Substitutions in a nanobody against a DUF1330 domain-containing protein

The target is a DUF1330 domain-containing protein from Synechococcales: MAKGYWVVTGTIHTPLGMVPFINKFNAWLPTVGARLLIRDLQTDVREGTPGSVNIVVEFDSKEKAVTAYESKEYQELINLRLQHSDINLTITEELTNQDSN

The starting nanobody, numbered sequentially rather than by an antibody scheme: QLQLVESGGGLVQPGGSLRLSCAASGFTFSKYDMAWVRQPHGKGLEYIATINQNGDRKWYSDSVKGRFTISRDNAKNTLYLQMNSLKPEDTAMYYCARLQLKNSGILDVYKGQGTQVTVSS

Predicted starting complex, target first:
């Protein structure tokens, strides 16, 4: 089964205000079987304006990544970060080694 | 050696103004978010203003919004707080603080020795 991912870029505007979100998010991830692969809050931006934050969360499938995002628990966590950051979150699937034809 | 040295505090009447300065040394000032933190006598620390590395994003607590302005001069390694319309409840020790949100999620804070602001008739 191909893995699923949350791929996040963005900017934290008020670091002090993000702490409650980060603490609750860290506690929540294991409860949905997710793995935090990357959290870099001072990324090396080379092109564009993605912001200095990169986060990658791995799920056992894209379906599980979608379910986790849409869950009541995560949707409530969003309220803790909205005033303190601007993020872009995409849900994507692992590239599989497949030969088509 | 990392140092933050605050200055510009003093005694002022209600409605008055003060400008605080913080001289930074021993680290690359332009690479850090900075804050002003205050501690009224016998009370805990209160974060009142923050500013990001290049100065284009600022945050203020509700208690000072509209009255205080945080700014920085990266060429002079100096952080500023302009305090207008001062009230007795603004009486506190004021600290300059260097902020770093670690990748672990822990906020690392280094603060200076502080400068006293007293607002009294």
């Amino acid at each position: 089964m191909a893995k699923g991912y949350w791929v996040v870029t963005g900017t934290i505007h008020t670091p002090l205000g993000m702490v409650p979100f980060i603490n609750k998010f860290n506690a929540w991830l294991p409860t949905v079987g997710a793995r935090l692969l990357i959290r870099d809050l001072q990324t090396d931006v080379r092109e564009g304006t993605p912001g200095s934050v990169n986060i990658v969360v791995e799920f056992d499938s894209k379906e599980k990544a979608v379910t986790a995002y849409e869950s009541k628990e995560y949707q409530e966590l969003i309220n803790l970060r909205l005033q303190h950051s601007d993020i872009n979150l995409t849900i994507t699937e692992e590239l599989t080694n497949q030969d088509s034809n | 050696q990392l140092q933050l040295v605050e200055s510009g505090g003093g005694l002022v009447q209600p409605g008055g103004s003060l400008r605080l300065s913080c001289a930074a040394s021993g680290f690359t000032f332009s690479k850090y978010d900075m804050a002003w933190v205050r501690q009224p006598h016998g009370k805990g620390l209160e974060y009142i203003a923050t500013i990001n590395q290049n100065g284009d994003r600022k945050w203020y607590s509700d208690s000072v919004k509209g009255r205080f302005t945080i700014s920085r001069d990266n060429a002079k390694n100096t952080l500023y707080l302009q305090m207008n319309s001062l009230k007795p409840e603004d009486t506190a020790m004021y600290y300059c603080a260097r902020l770093q949100l670690k990748n672990s999620g822990i906020l690392d804070v280094y603060k200076g020795q502080g400068t006293q602001v007293t607002v009294s008739s």

All structures and outcomes here come from computation, not from measurement.

Step 1. Does the Asn103→Gly substitution tend to improve or spoil binding? Prediction: it seems to do neither. The binder's Asn103 lies against target Arg39 and Asp40 and hydrogen-bonds to the backbone of Arg39 and Leu41. Glycine gives up those side-chain contacts, and binder Ser104 loses its bond to Arg39. However, the glycine backbone still bonds to Arg39 and adds target Asn26, while binder Leu101 reaches target Ile12, so gains may offset losses. The starting sequence remains the working design.

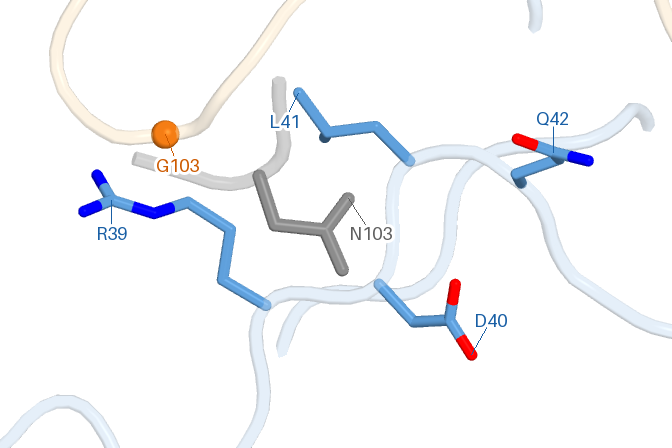
Asn103→Gly, with the old side chain in gray, the new residue in orange, and target Arg39, Asp40, Leu41 and Gln42 in blue. Here and below, any dashes link polar atoms that lie close in one sampled model; the text counts only contacts that most of the models share.

Step 2. Does Asp33→Glu/Leu101→Ile/Asn103→Asp render the binder less effective? Prediction: yes, less effective. The variant cannot be placed reliably on the target, so there are no new contacts to read. Leu101's packing against target Pro15, Ile22 and Leu41 may be disturbed, and an aspartate at 103 might repel target Asp40, but no single substitution can be blamed. None is kept.

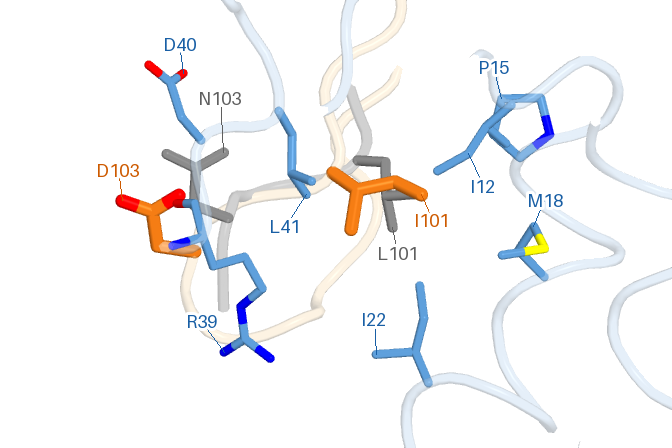
Leu101→Ile and Asn103→Asp, with target residues including Pro15, Ile22, Asp40 and Leu41.

Step 3. Would the Asp33→Asn variant bind better or worse than the working design? Prediction: far better. Aspartate only grazes target Pro15, whereas asparagine settles against it. The two side chains are nearly the same size, so the likely explanation is charge: a neutral amide is easier to withdraw from water beside a nonpolar proline ring. Asn33 is carried forward.

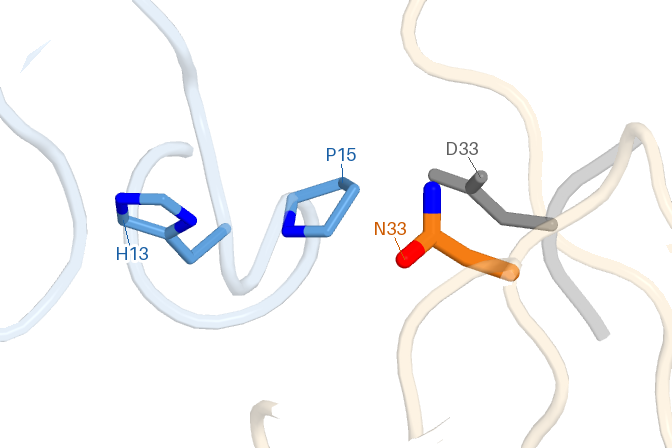
Asp33→Asn beside target His13 and Pro15.

Step 4. Would you expect Leu101→Phe to loosen the binder's hold? Prediction: yes, it loosens. Phenylalanine keeps leucine's contacts with target Pro15, Ile22 and Leu41 and its backbone hydrogen bond to Gln42, and also reaches Ile12, Met18 and Val19. Binder Gln100 gains a bond to Gln42 as well. These added contacts do not explain the result, though the ring may fit this hydrophobic patch less comfortably. Leu101 stays.

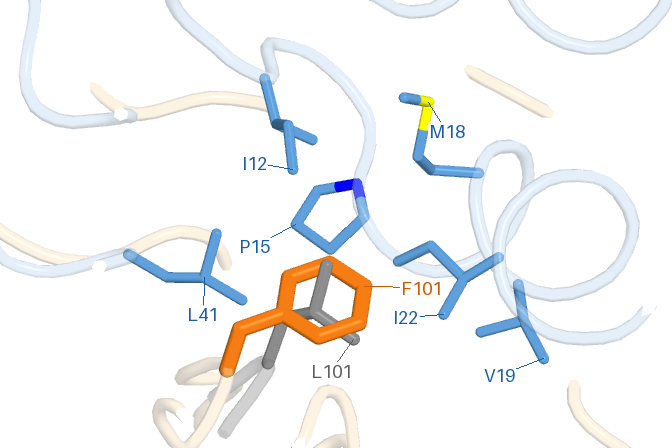
Leu101→Phe among target Ile12, Pro15, Met18, Val19, Ile22 and Leu41.

Step 5. Is Gly105→Glu expected to strengthen or weaken binding? Prediction: it weakens it greatly. Gly105 sits just within reach of target Ile22 and Arg39, and with glutamate there, no dependable bound arrangement emerges. A nearby arginine might seem to invite an acid, but the binder's loop may need glycine's small size or backbone freedom. Glycine is retained.

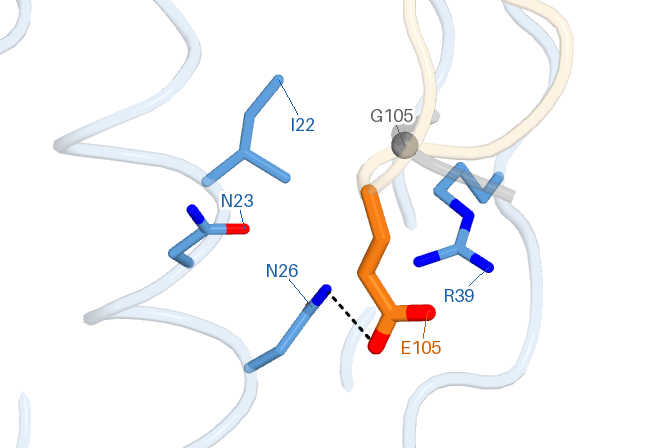
Gly105→Glu near target Ile22, Asn23, Asn26 and Arg39.

Step 6. If Arg57→Tyr went into the binder, would the complex be more or less stable? Prediction: more stable. Arginine rests on target His13 and forms a salt bridge with Asp86. Tyrosine gives up the bridge but keeps the His13 contact and adds a hydrogen bond to it. An aromatic ring against histidine may be worth more here than the charge pair. Tyr57 joins the working design.

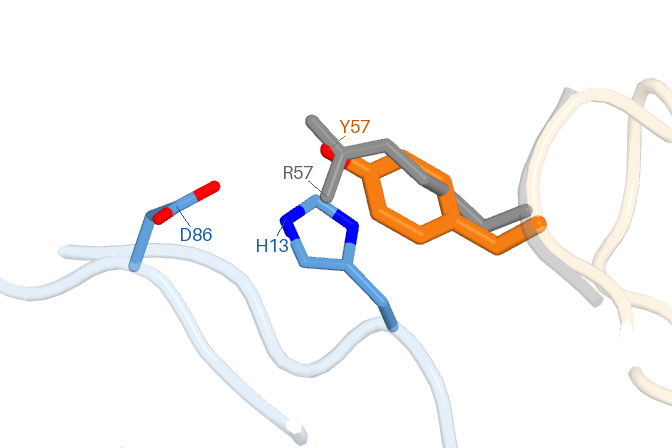
Arg57→Tyr with target His13 and Asp86.

Step 7. Does Gln53→Glu/Asn54→Asp/Gln100→Trp tend to improve or spoil binding? Prediction: it tends to improve it. Positions 53 and 54 have no lasting contact with the target before or after. At 100, tryptophan lies against target Gln42, which glutamine only brushes, while binder Leu107 loses contact with target Pro15. The broad ring is a plausible contributor, but its effect cannot be separated from that of the new charges. All three are carried forward.

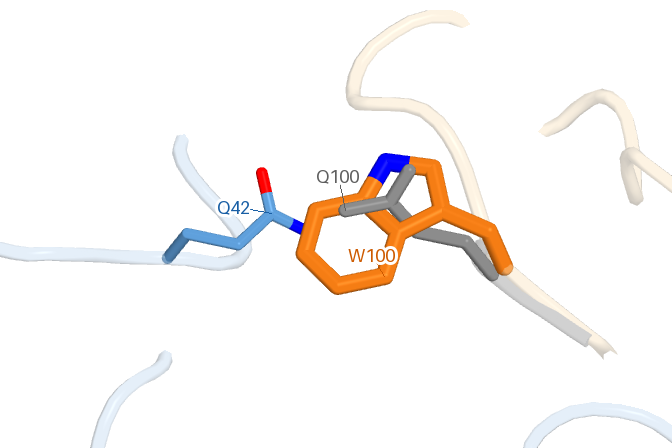
Gln100→Trp beside target Gln42.

Step 8. Does Tyr57→Phe make the binder less effective? Prediction: no, about equally effective. In the current working design, Tyr57 rests on target His13 without the earlier hydrogen bond, and phenylalanine does the same. Removing the hydroxyl changes little, which suggests that the ring is the useful part. Tyr57 is kept.

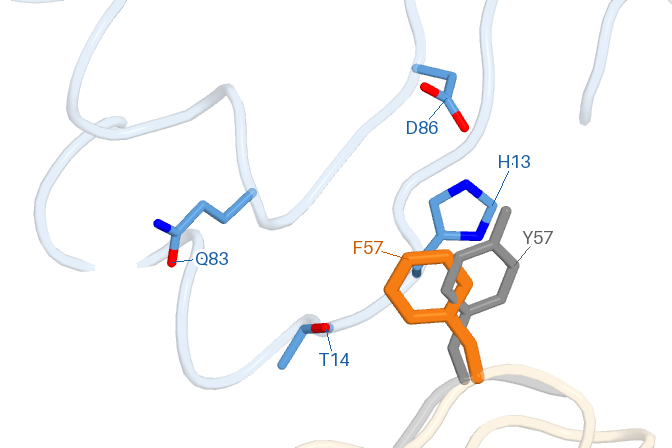
Tyr57→Phe with target His13, Thr14, Gln83 and Asp86.

Step 9. Would the Tyr57→Gln variant bind better or worse than the working design? Prediction: worse. Glutamine still touches target His13, so the partner is unchanged and only the kind of surface differs. With tyrosine and phenylalanine level, and both arginine and glutamine behind tyrosine, His13 appears to favor a flat aromatic face over a flexible polar chain. Tyrosine stays.

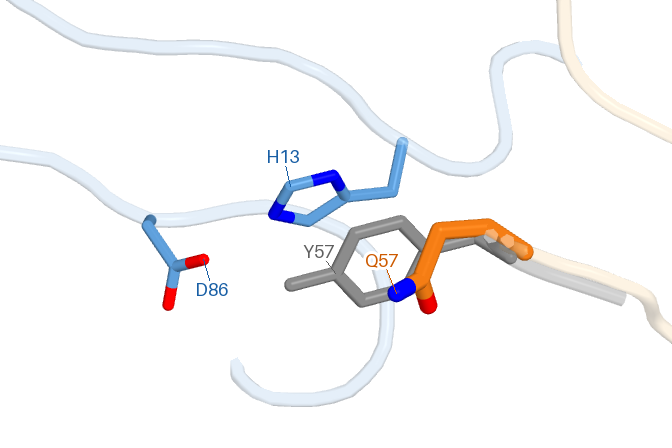
Tyr57→Gln with target His13 and Asp86.

Step 10. Would you expect Leu101→Ile/Ser104→Met/Leu107→Ile to loosen the binder's hold? Prediction: yes, severely. In the working design, Leu101 sits on its hydrophobic patch, the Ser104 backbone bonds to target Arg39, and Leu107 covers target Leu16 and Val19. The variant has no trustworthy placement. Isoleucine branches closer to the backbone than leucine, and methionine is much longer than serine, so any of the three could upset the loop. All are dropped.

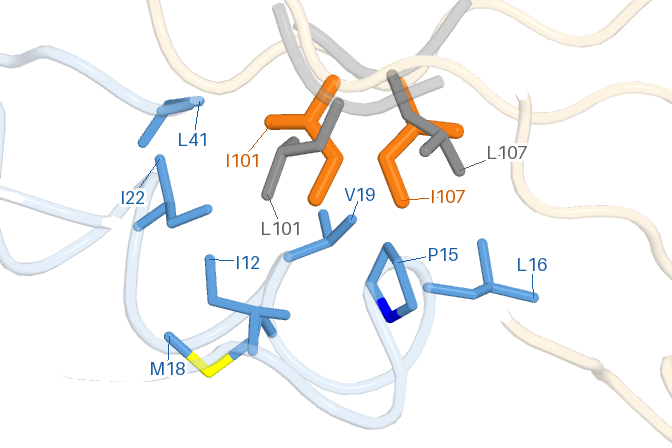
Leu101→Ile and Leu107→Ile, with target residues including Pro15, Leu16, Val19, Ile22 and Leu41.

Step 11. Is Asn103→Arg expected to strengthen or weaken binding? Prediction: it weakens it greatly. Arginine keeps the backbone bond to target Arg39 and gains a salt bridge with Asp40, but loses asparagine's packing against both and its bond to the Leu41 backbone. Since glycine is tolerated in step 1, those losses are probably not the whole cause, and accommodating a long, charged chain may be the larger cost. Asn103 remains.

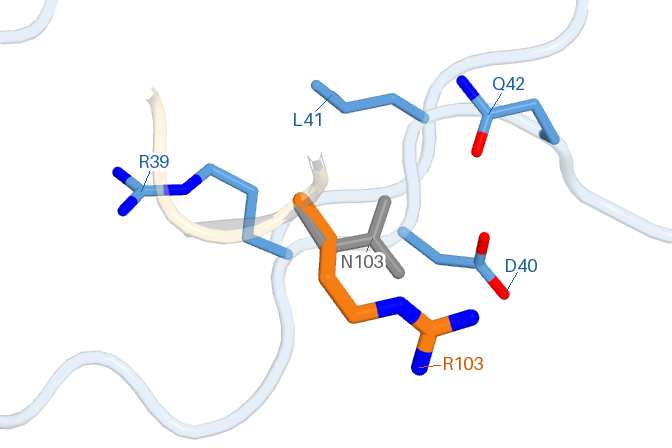
Asn103→Arg beside target Arg39, Asp40, Leu41 and Gln42.

Step 12. With Ser104→Trp in the binder, would the complex be more or less stable? Prediction: much less stable. The backbone hydrogen bond to target Arg39 disappears, and tryptophan only skims Asn26 and Arg39. Binder Thr50 also loses contact with target Leu16, suggesting that the bulky ring shifts the binder beyond its own loop. Serine is retained.

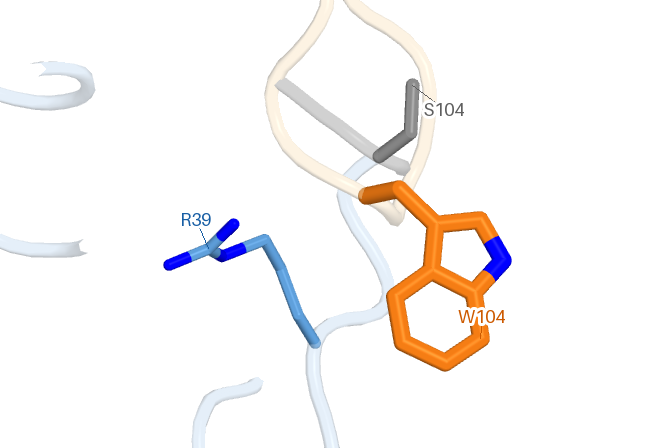
Ser104→Trp beside target Arg39.

Step 13. Does Thr50→Asn tend to improve or spoil binding? Prediction: it spoils it badly. Threonine lies against target Leu16. Asparagine keeps that contact, adds Thr14 and hydrogen-bonds to the Leu16 backbone, so the contacts alone do not account for the decline. Perhaps threonine's methyl group suits the leucine better than a partly buried amide does. Thr50 stays.

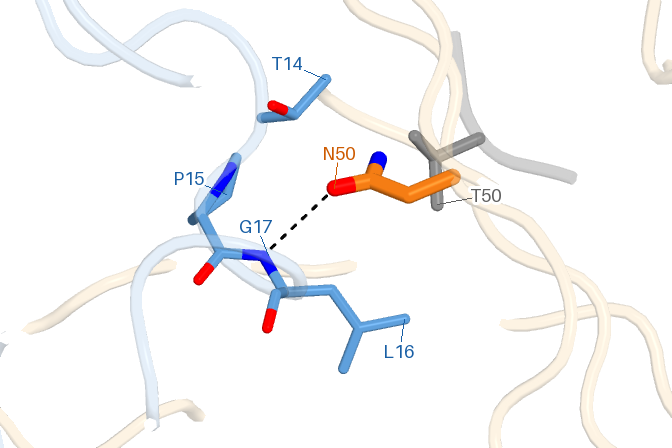
Thr50→Asn with target Thr14, Pro15, Leu16 and Gly17.

Step 14. Does Asn33→Met render the binder less effective? Prediction: yes, far less effective. Methionine keeps the contact with target Pro15 and extends to His13, while binder Tyr57 gains contact with target Thr14 and a bond to the Gln83 backbone. Again the added contacts offer no explanation. Read alongside step 3, the result suggests that position 33 needs to be compact as well as neutral. Asn33 is kept.

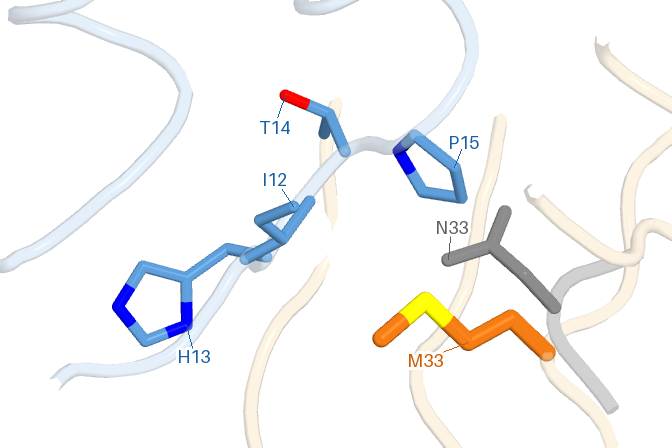
Asn33→Met with target Ile12, His13, Thr14 and Pro15.

Step 15. Would the Trp100→His variant bind better or worse than the working design? Prediction: neither; about the same. Histidine lies against target Gln42 just as tryptophan does. A smaller ring seems sufficient for this contact, although that does not settle which substitution matters in step 7. The working design keeps Trp100.

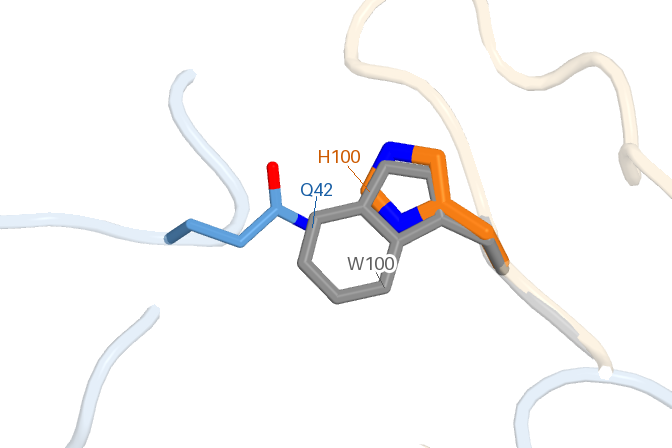
Trp100→His beside target Gln42.

Step 16. Would you expect Asn33→Met/Ser104→Tyr/Leu107→His to loosen the binder's hold? Prediction: yes, by a wide margin. Met33 still meets target Pro15, but Tyr104 loses the backbone bond to Arg39, and His107 leaves Leu16 and Val19. Binder Trp100 and Leu101 both let go of target Gln42, and Leu101 of Ile22, while binder Ile106 picks up Pro15. The long binding loop appears displaced, though Met33 is already costly by itself. None is carried forward.

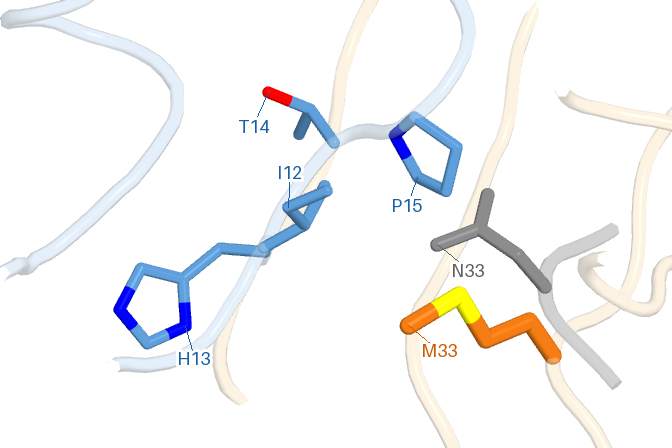
Asn33→Met near target Ile12, His13, Thr14 and Pro15.

Step 17. Is Asn52→Leu/Leu101→Phe/Gly105→Glu expected to strengthen or weaken binding? Prediction: it weakens it greatly. Asn52 starts with only a glancing contact to target His13, and the variant's position on the target is too uncertain to interpret. Phe101 and Glu105 each fare poorly alone and could explain the outcome, so little can be learned about Leu52. The working design is unchanged.

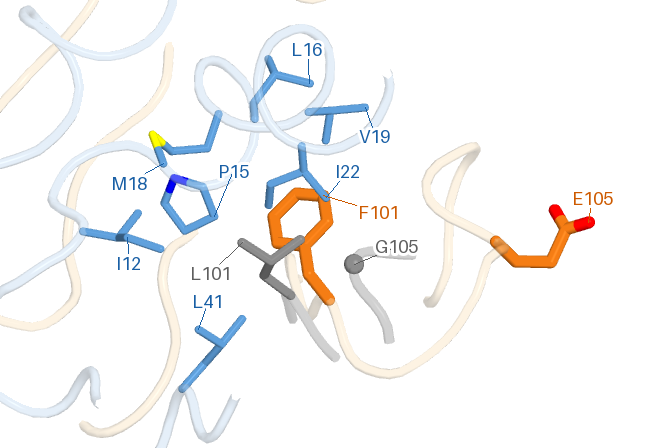
Leu101→Phe and Gly105→Glu, overlaid on the earlier design's pose, with target residues including Pro15, Val19, Ile22 and Leu41.

Step 18. If Leu101→Asn went into the binder, would the complex be more or less stable? Prediction: far less stable. Leucine nestles against target Pro15, Ile22 and Leu41, whereas the asparagine variant yields no convincing complex. The side chains are similar in shape, so the likely problem is a polar amide facing a nonpolar surface. Leu101 remains.

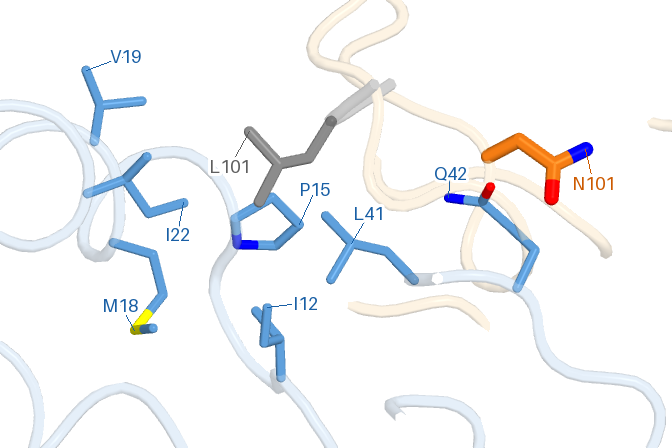
Leu101→Asn, overlaid on the earlier design's pose, with target residues including Pro15, Ile22, Leu41 and Gln42.

Step 19. Does Asn33→Thr/Tyr57→Arg/Asn103→Gly tend to improve or spoil binding? Prediction: it spoils it badly. Thr33 still meets target Pro15, which binder Leu107 now touches too. Arg57 rests on target His13, hydrogen-bonds to it and restores the Asp86 salt bridge, while Gly103 keeps only its backbone bond to target Arg39. Reversing step 6 probably contributes, but threonine is untested alone and glycine is tolerated in an earlier design, so the cost cannot be divided up. All three are dropped.

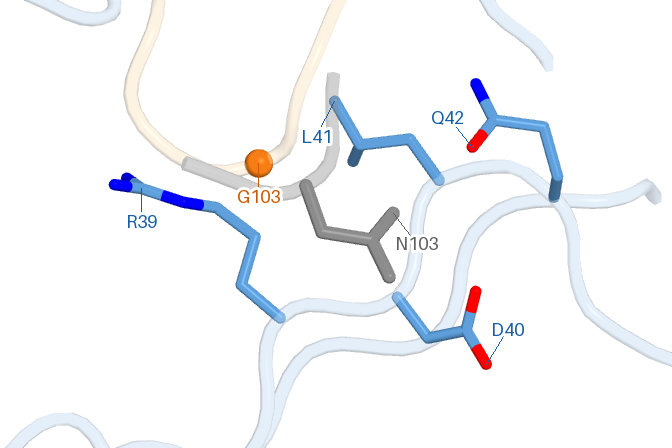
Asn103→Gly with target Arg39, Asp40, Leu41 and Gln42.

The best design overall is the one from step 7. It carries Asp33→Asn/Gln53→Glu/Asn54→Asp/Arg57→Tyr/Gln100→Trp, has a confidently modelled interface, and is predicted to bind far better than the starting nanobody.

Its sequence: QLQLVESGGGLVQPGGSLRLSCAASGFTFSKYNMAWVRQPHGKGLEYIATINEDGDYKWYSDSVKGRFTISRDNAKNTLYLQMNSLKPEDTAMYYCARLWLKNSGILDVYKGQGTQVTVSS

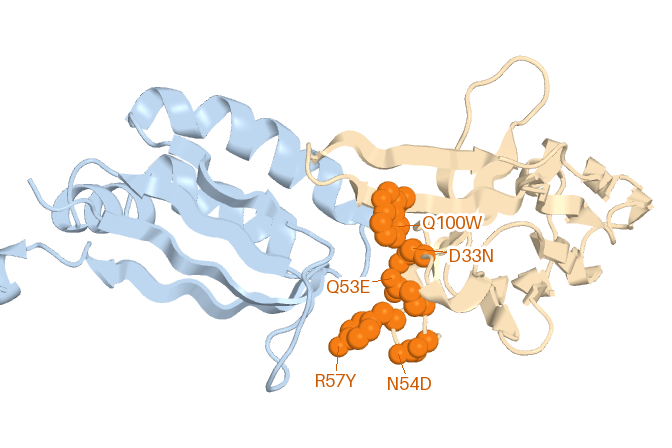
The whole final complex, with the target in pale blue, the binder in pale orange and the side chains that differ from the start as orange spheres.

What, then, does this target want from a binder? Along target His13 to Leu16, the predictions favor an aromatic ring at binder position 57 against His13, a compact, neutral asparagine at 33 against Pro15, and threonine at 50 against Leu16. Binder Tyr47 and Trp59 also cover this stretch, though neither is varied. The acids at 53 and 54 make no steady contact, and their separate value is unknown.

In the binder's long loop, the predictions favor leucine at 101 for target Pro15, Ile22 and Leu41, with either tryptophan or histidine at 100 against Gln42. Leu107 covers target Leu16 and Val19, but is varied only alongside other substitutions. Near target Arg39 they favor small residues: Asn103 and Ser104, which hydrogen-bond through their backbones, and Gly105.

The predictions argue against aspartate or methionine at 33, asparagine at 50, a flexible polar chain at 57, a larger ring or an amide at 101, and long or bulky side chains at 103 to 105. An extra contact or salt bridge is no assurance of better predicted binding here, and a side chain's size and polarity appear to matter more.